A binder to this site on a HEAT repeat domain-containing protein from Acidithiobacillaceae faces a mixed surface. Aromatic rings and prolines lie among acidic and basic side chains, spread over helices and loops, so the problem is to cover nonpolar patches without burying charges that have no partner.

The target sequence is: MNHHYCPLCFAEIPIGVENCPACGRNIEAWERQTPYYDRLIWALKNPHSEVRMGAILSLANQNHAEAAGPLAECAMSYPVDVIQGLAVIRAIKNVPDSPEKVSALQGLSHHAAHAVRVAAEEALNTSTSLRLA

The starting binder is a nanobody (VHH): QVQLVETGGGLVQPGGSLRLSCTASGFTFYNSLMYWVRQAPGKGLEWLSEIFTISGFTSYADSVKGRFTISRDNAKNTLYLQMNSLQPDDTAVYFCAKQEPPGSPGEPPRYYWGQGTQVTVSS

Backbone model:
């Protein structure tokens, strides 16, 4: 992967640099030792919307219930990005049912964007975990 | 406002153990990348360990690998460093830290540090 930004500290860096000039970390070593799932979760905090969207779409395919909280936090941190918020809802819908998923969607029902609130409420109403006795 | 408060330092004999604590507030602890760092007298900062709070993945500097263990308790918003087999060259001020990613493109990252806790390893 070509890096215009350090994957750890998100500073702008020259392509192909071995050690980040801002944080000092060896980028290749960090990526080699840090699991892909953890790198995606961290990328949700990147200030560049294109990086965050890539992470959201990739997390939608990872089937990890624990991603629901970080995904919701990402959407809440960028209240004007409706496209990203809706992508977050779709990603959260794909994770296994859990209390974390319910809490994440409940938080998103308070999102600043009406479309995101509606999508979160619809996702809550279709959760199969609420039907079991 | 981010607050990090380290405790648990003290004087210990070589070969001894200590457990440091870092109590966090003012940010989403469970979804933060947390670090332990130290500064020996007259030396620069040395990164020791990091923990990803979601997965619990950890990593260590070679100087402490096998002797130190980073961990967390999300219910208490507390980060820990268990230090075993301490030697005199482990004497330092120990800090917990969090990285705050830039809020906007082009801004530099920021770091928040605690005030530190002194560890002294001496006969």
């Amino acid at each position: 992967m070509n890096h215009h930004y350090c994957p750890l500290c998100f500073a702008e860096i020259p392509i192909g640099v071995e050690n980040c000039p801002a944080c000092g970390r060896n980028i290749e070593a960090w990526e080699r030792q840090t699991p892909y799932y953890d790198r995606l979760i961290w990328a949700l905090k990147n200030p560049h919307s294109e990086v965050r969207m890539g992470a959201i779409l990739s997390l939608a395919n990872q089937n990890h219930a624990e991603a629901a909280g970080p995904l919701a936090e990402c959407a809440m941190s960028y209240p004007v990005d409706v496209i990203q918020g809706l992508a977050v809802i779709r990603a959260i819908k794909n994770v296994p049912d859990s209390p974390e998923k319910v809490s994440a969607l409940q938080g998103l029902s308070h999102h600043a964007a009406h479309a995101v609130r509606v999508a979160a409420e619809e996702a809550l109403n279709t959760s199969t975990s609420l039907r079991l006795a | 406002q981010v607050q990090l408060v380290e405790t648990g330092g003290g004087l210990v004999q070589p070969g001894g153990s200590l457990r440091l604590s870092c109590t966090a507030s003012g940010f989403t602890f469970y979804n933060s990348l947390m670090y332990w760092v130290r500064q020996a007298p007259g030396k620069g900062l040395e990164w020791l360990s990091e923990i990803f709070t979601i997965s619990g993945f950890t990593s260590y500097a070679d100087s402490v690998k096998g002797r130190f263990t980073i961990s967390r308790d999300n219910a208490k918003n507390t980060l820990y460093l268990q230090m075993n087999s301490l030697q005199p060259d482990d004497t330092a001020v120990y800090f917990c830290a969090k990285q705050e990613p830039p809020g906007s493109p082009g801004e530099p990252p920021r770091y928040y540090w605690g005030q530190g806790t002194q560890v002294t390893v001496s006969s």

Residues are numbered sequentially along each chain, not by an antibody scheme. All structures and binding effects here are computed, not measured. Each trial mutates the best design so far, called the parent, and is compared with it.

Trial 1 makes I54M+F57M in CDR2, and computed binding goes down sharply. In the parent, Ile54 rests against target Tyr37, Glu66 and Pro70, while Phe57 covers target Gln33, Thr34 and Pro35. The variant cannot be placed reliably, so its contacts are unknown. Flexible methionines may be poor substitutes for a branched chain and a flat ring, but the two effects cannot be separated.

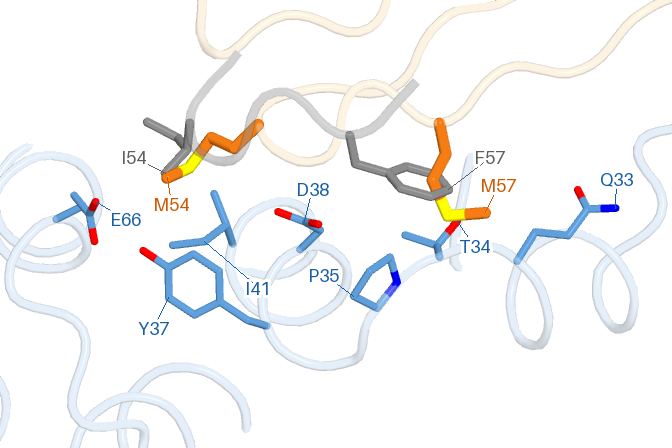
I54M+F57M near target Gln33, Pro35, Tyr37 and Glu66, with old side chains gray, new ones orange and target residues blue. These views use one predicted model apiece and draw its polar contacts as dashes; the text follows the consensus of the predictions, so the two can differ.

Trial 2, Y30E in CDR1, is expected to give a weaker binder. The parent's Tyr30 only grazes target Gly69 and Pro70, and no dependable pose emerges with glutamate. So light a contact does little to explain the loss, though an added negative charge may be unwelcome near this acidic helix.

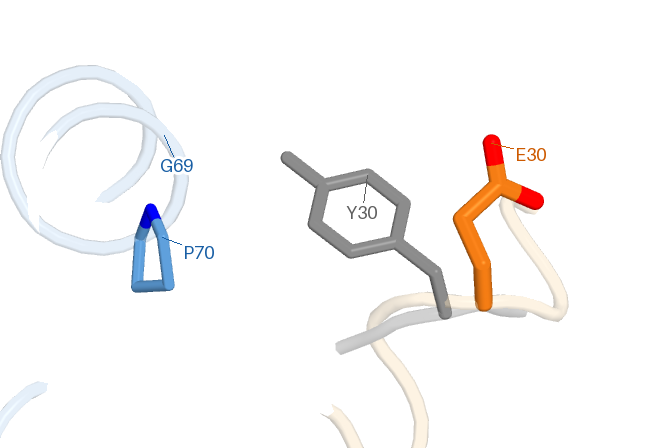
Y30E beside target Gly69 and Pro70.

With F57A in trial 3, computed binding goes down. Alanine removes the CDR2 ring that lies across target Gln33, Thr34 and Pro35, and the variant's placement is uncertain. A methyl group is probably too small to cover this stretch.

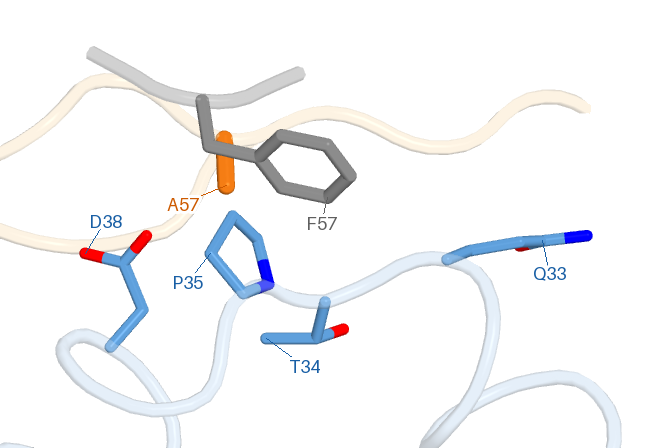
F57A with target Gln33, Thr34, Pro35 and Asp38.

Trial 4 puts S59R into CDR2, and the variant is expected to be a weaker binder. Ser59 of the parent hardly reaches target Gln33, and the arginine has no trustworthy modelled contacts. Its bulk, or its charge in the neighbourhood of target Arg25, could be the cause.

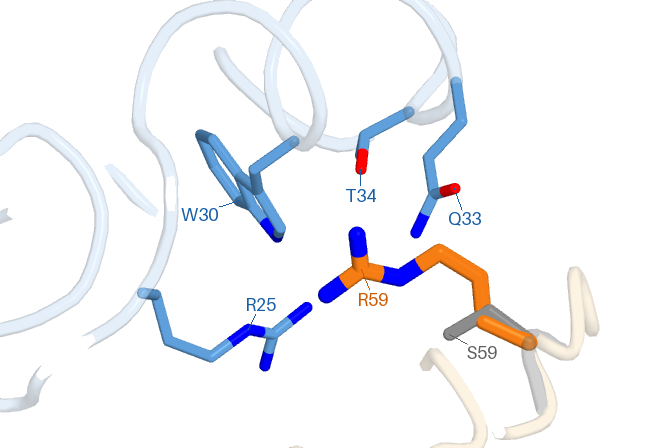
S59R, with the variant laid onto the parent's pose, near target Arg25, Trp30, Gln33 and Thr34.

Trial 5 is S104P in CDR3, and computed binding goes down. The parent's Ser104 just brushes target Pro47, and the proline variant has no well-defined pose. With little direct contact to lose, the cost may come from a change in the shapes the loop can adopt.

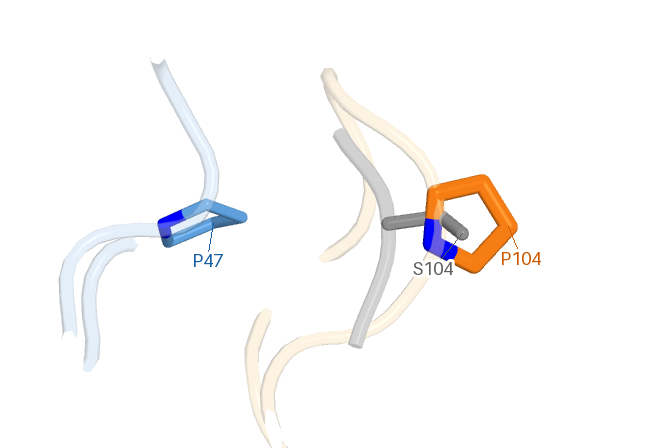
S104P next to target Pro47.

In trial 6, N31E in CDR1 yields what is expected to be a weaker binder. The parent's Asn31 touches target Pro70 and hydrogen-bonds to target Glu73, while its backbone bonds to target Lys45. The variant's position is unresolved, but the chemistry suggests a reason: an amide that can donate a hydrogen bond to Glu73 becomes a carboxylate that would repel it.

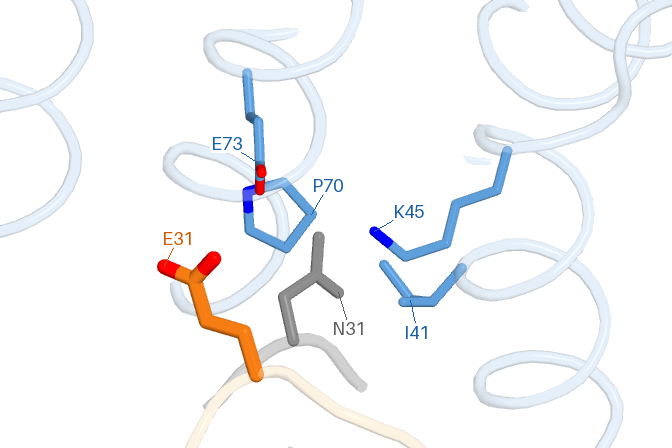
N31E among target Ile41, Lys45, Pro70 and Glu73.

Trial 7 introduces F52N in CDR2, and computed binding goes down. The parent's Phe52 sits against target Trp30, Thr34 and Asp38, whereas the variant cannot be docked with confidence. A small polar amide probably cannot replace the broad nonpolar face of the ring.

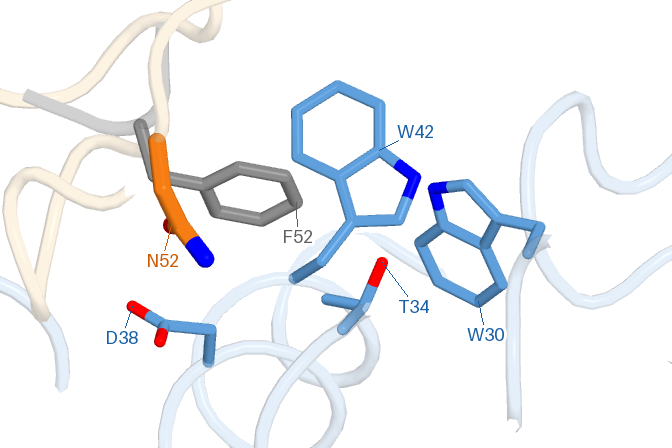
F52N, with the variant laid onto the parent's pose, beside target Trp30, Thr34, Asp38 and Trp42.

Trial 8 makes Q99L in CDR3, and computed binding goes up. Binder Gln99 hydrogen-bonds to the backbone of target Leu8 and touches Cys9. Leucine gives up that bond, keeps Cys9 and reaches target Trp42, while binder Pro109 picks up target Ala11. Nonpolar packing seems to be worth more here than a hydrogen bond, whose partners must first shed water. The Q99L design becomes the parent.

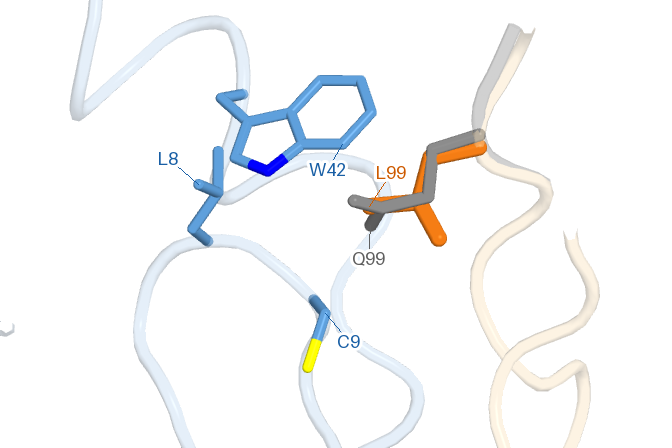
Q99L with target Leu8, Cys9 and Trp42.

P101Q, in trial 9, is expected to make a much weaker binder. In the parent's CDR3, Pro101 nestles against target Phe10, Trp42 and Lys45, and no reliable pose is found with glutamine. Proline both restrains the backbone and offers a compact ring to aromatic faces, and the mutation plausibly loses both benefits.

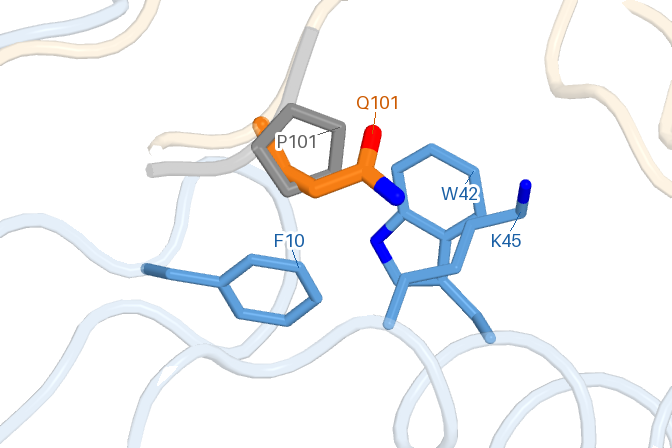
P101Q facing target Phe10, Trp42 and Lys45.

Trial 10 tests P109L, further along CDR3, and computed binding goes down. The proline contacts target Cys9 and Ala11, but leucine retains only Cys9. The binder's framework residue Trp47 also loses its contact with target Arg25. The larger side chain apparently fits this target loop less well, so added hydrophobic bulk need not mean better packing.

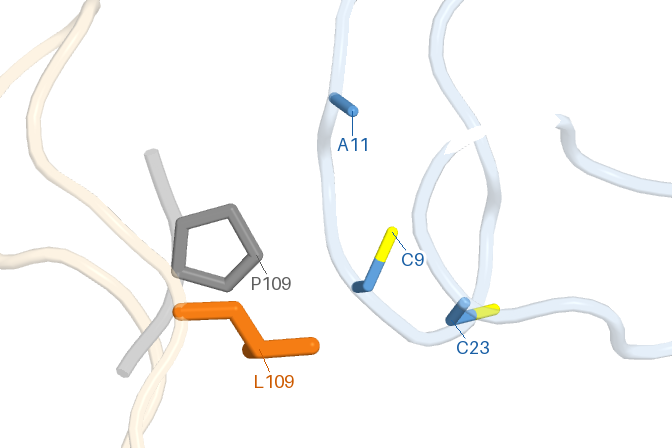
P109L near target Cys9, Ala11 and Cys23.

Trial 11 combines L33I+I54V, and computed binding goes up by a large margin. In CDR1, Ile33 keeps the leucine's contact with target Trp42. In CDR2, Val54 holds target Glu66 and Pro70 and, although smaller, adds Tyr37 and Ile41 relative to the parent. Binder Tyr30, Thr53 and Leu99 gain contacts with target Pro70, Trp42 and Leu8 respectively, while binder Trp47 loses target Arg25. The scattered gains suggest that the loops seat more closely, but neither mutation can be credited alone. Both are carried forward.

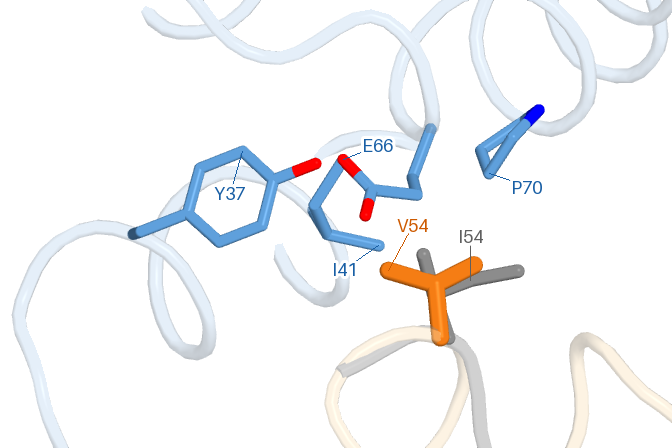
I54V among target Tyr37, Ile41, Glu66 and Pro70.

Trial 12, S32W+Y35F in CDR1, leaves computed binding essentially unchanged. Binder Ser32 scarcely meets target Trp42, whereas tryptophan lies against both Trp42 and Lys45. Binder Tyr35 skims target Leu8 and Arg25, and phenylalanine settles onto Leu8. Binder Trp47 regains target Arg25, and binder Glu50 gains a hydrogen bond to target Trp30. However, binder Thr28 loses its packing with target Glu73, as do binder Tyr30 and Asn31 with target Pro70. Gains and losses appear to cancel, and the parent is kept.

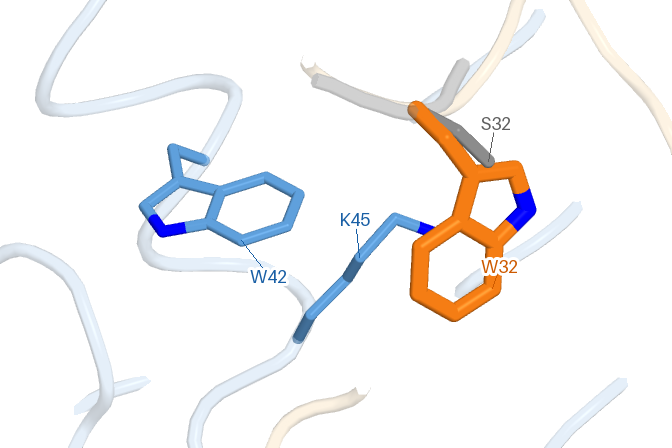
S32W beside target Trp42 and Lys45.

Trial 13 makes S55T in CDR2, and the result is expected to be a stronger binder. Threonine preserves the serine's hydrogen bond to target Asp38 and adds packing against Tyr37 and Asp38. Binder Phe57 also reaches Asp38, although binder Asn31, Thr53 and Val54 lose packing with target Glu73, Trp42 and Tyr37 respectively. The likely benefit is a methyl group that fills space while the hydroxyl keeps its partner. S55T joins the parent.

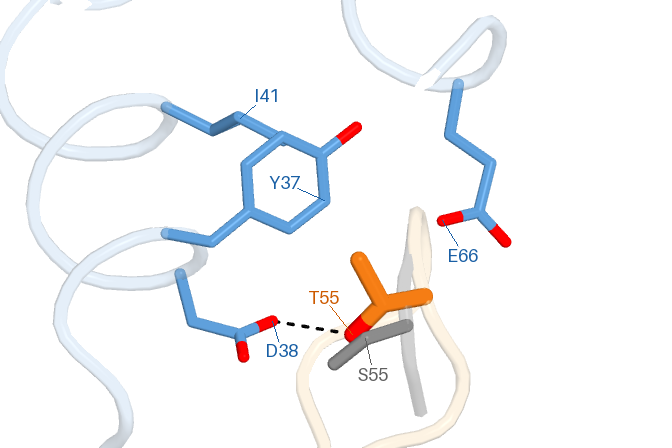
S55T with target Tyr37, Asp38, Ile41 and Glu66.

With S104I in trial 14, computed binding goes down. Like serine, isoleucine makes only glancing contact with target Pro47. Binder Thr53 regains target Trp42 and the backbone of binder Gly103 hydrogen-bonds to target Tyr78, while binder Phe57 loses target Asp38. These contacts do not clearly explain the result. Since proline also fares poorly here, this part of CDR3 may prefer a small polar residue.

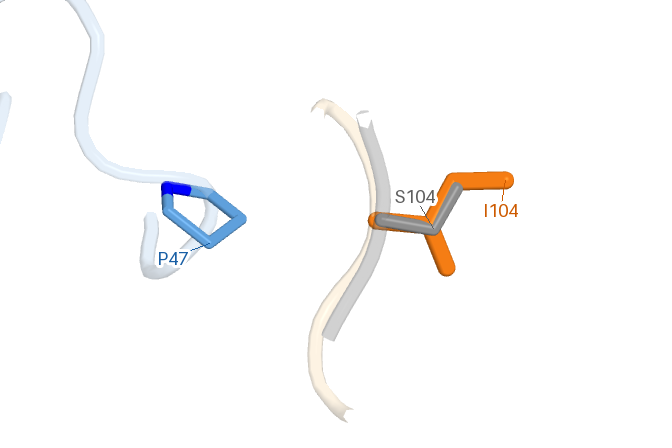
S104I next to target Pro47.

Trial 15 pairs V54I+P101G, and the variant is expected to be a far weaker binder. The parent's Val54 contacts target Ile41, Glu66 and Pro70, and its Pro101 contacts target Phe10, Trp42 and Lys45. The variant adopts a different pose in which neither new residue keeps a consistent contact. Loss of the proline ring is a plausible cause, given trial 9, but the isoleucine may contribute too.

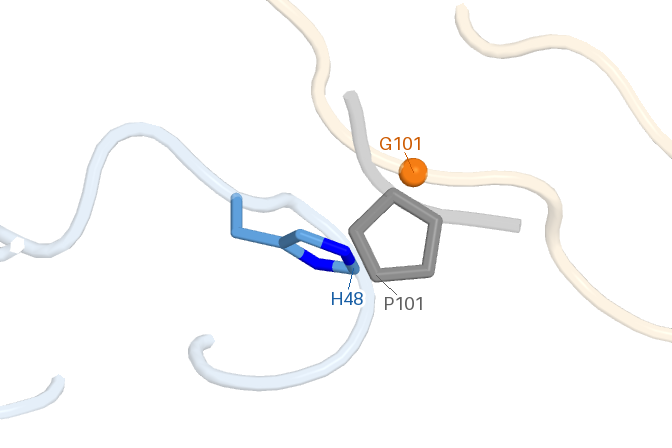
P101G, with the parent laid onto the variant's pose, near target His48.

Trial 16 applies T55S+L99Q, and computed binding goes down steeply. Binder Ser55 still hydrogen-bonds to target Asp38 but no longer packs against it or Tyr37, and binder Phe57 also loses Asp38. Binder Gln99 recovers its bond to the backbone of target Leu8 and keeps Cys9, at the cost of packing against Leu8 and Trp42. Both mutations restore starting residues, and the result supports the inference from trials 8 and 13 that nonpolar contact matters at these positions.

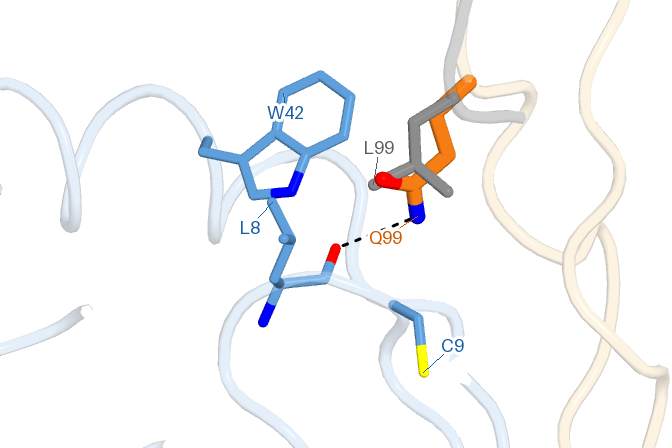
L99Q with target Leu8, Cys9 and Trp42.

The best design overall is the one from trial 13, which carries L33I+I54V+S55T+Q99L. Its interface is predicted with confidence, and it is expected to be a much stronger binder than the starting nanobody.

Its sequence is: QVQLVETGGGLVQPGGSLRLSCTASGFTFYNSIMYWVRQAPGKGLEWLSEIFTVTGFTSYADSVKGRFTISRDNAKNTLYLQMNSLQPDDTAVYFCAKLEPPGSPGEPPRYYWGQGTQVTVSS

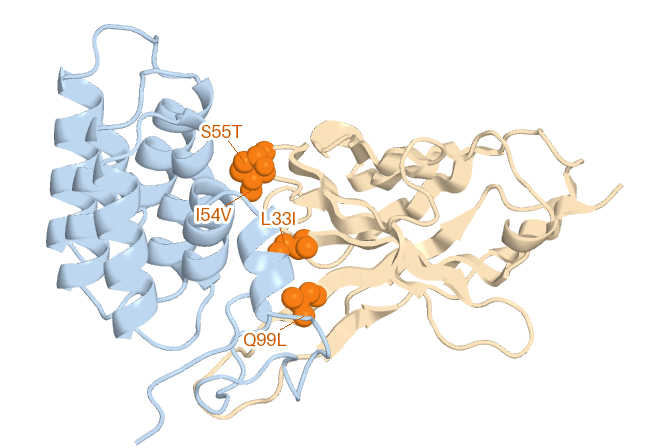
The whole final complex, with the target pale blue, the binder pale orange and the side chains that differ from the start as orange spheres.

For this target, the predictions favor compact nonpolar side chains around its Trp42 and the nearby loop from Leu8 to Ala11. The binder supplies them with Ile33, Leu99, Pro101 and Pro109, and leucine is preferred at 99 even at the price of a hydrogen bond. In CDR2, they favor aromatic rings at 52 and 57 over the target stretch from Trp30 to Asp38, and threonine at 55 to both bond with and pack against target Asp38. Valine at 54 suits the patch formed by target Ile41, Glu66 and Pro70, though its benefit is seen only together with Ile33. The modelled polar links include binder Asn31 to target Glu73 and a salt bridge, untested by mutation, from binder Glu50 to target Arg25.

On the binder, the predictions argue against glutamate at 30 or 31, arginine at 59, proline or isoleucine at 104, shrinking either CDR2 phenylalanine, and replacing Pro101 or Pro109. Extra aromatic bulk at 32, tried alongside Y35F, brings no net gain. What they favor is modest reshaping that improves packing while the existing rings stay in place.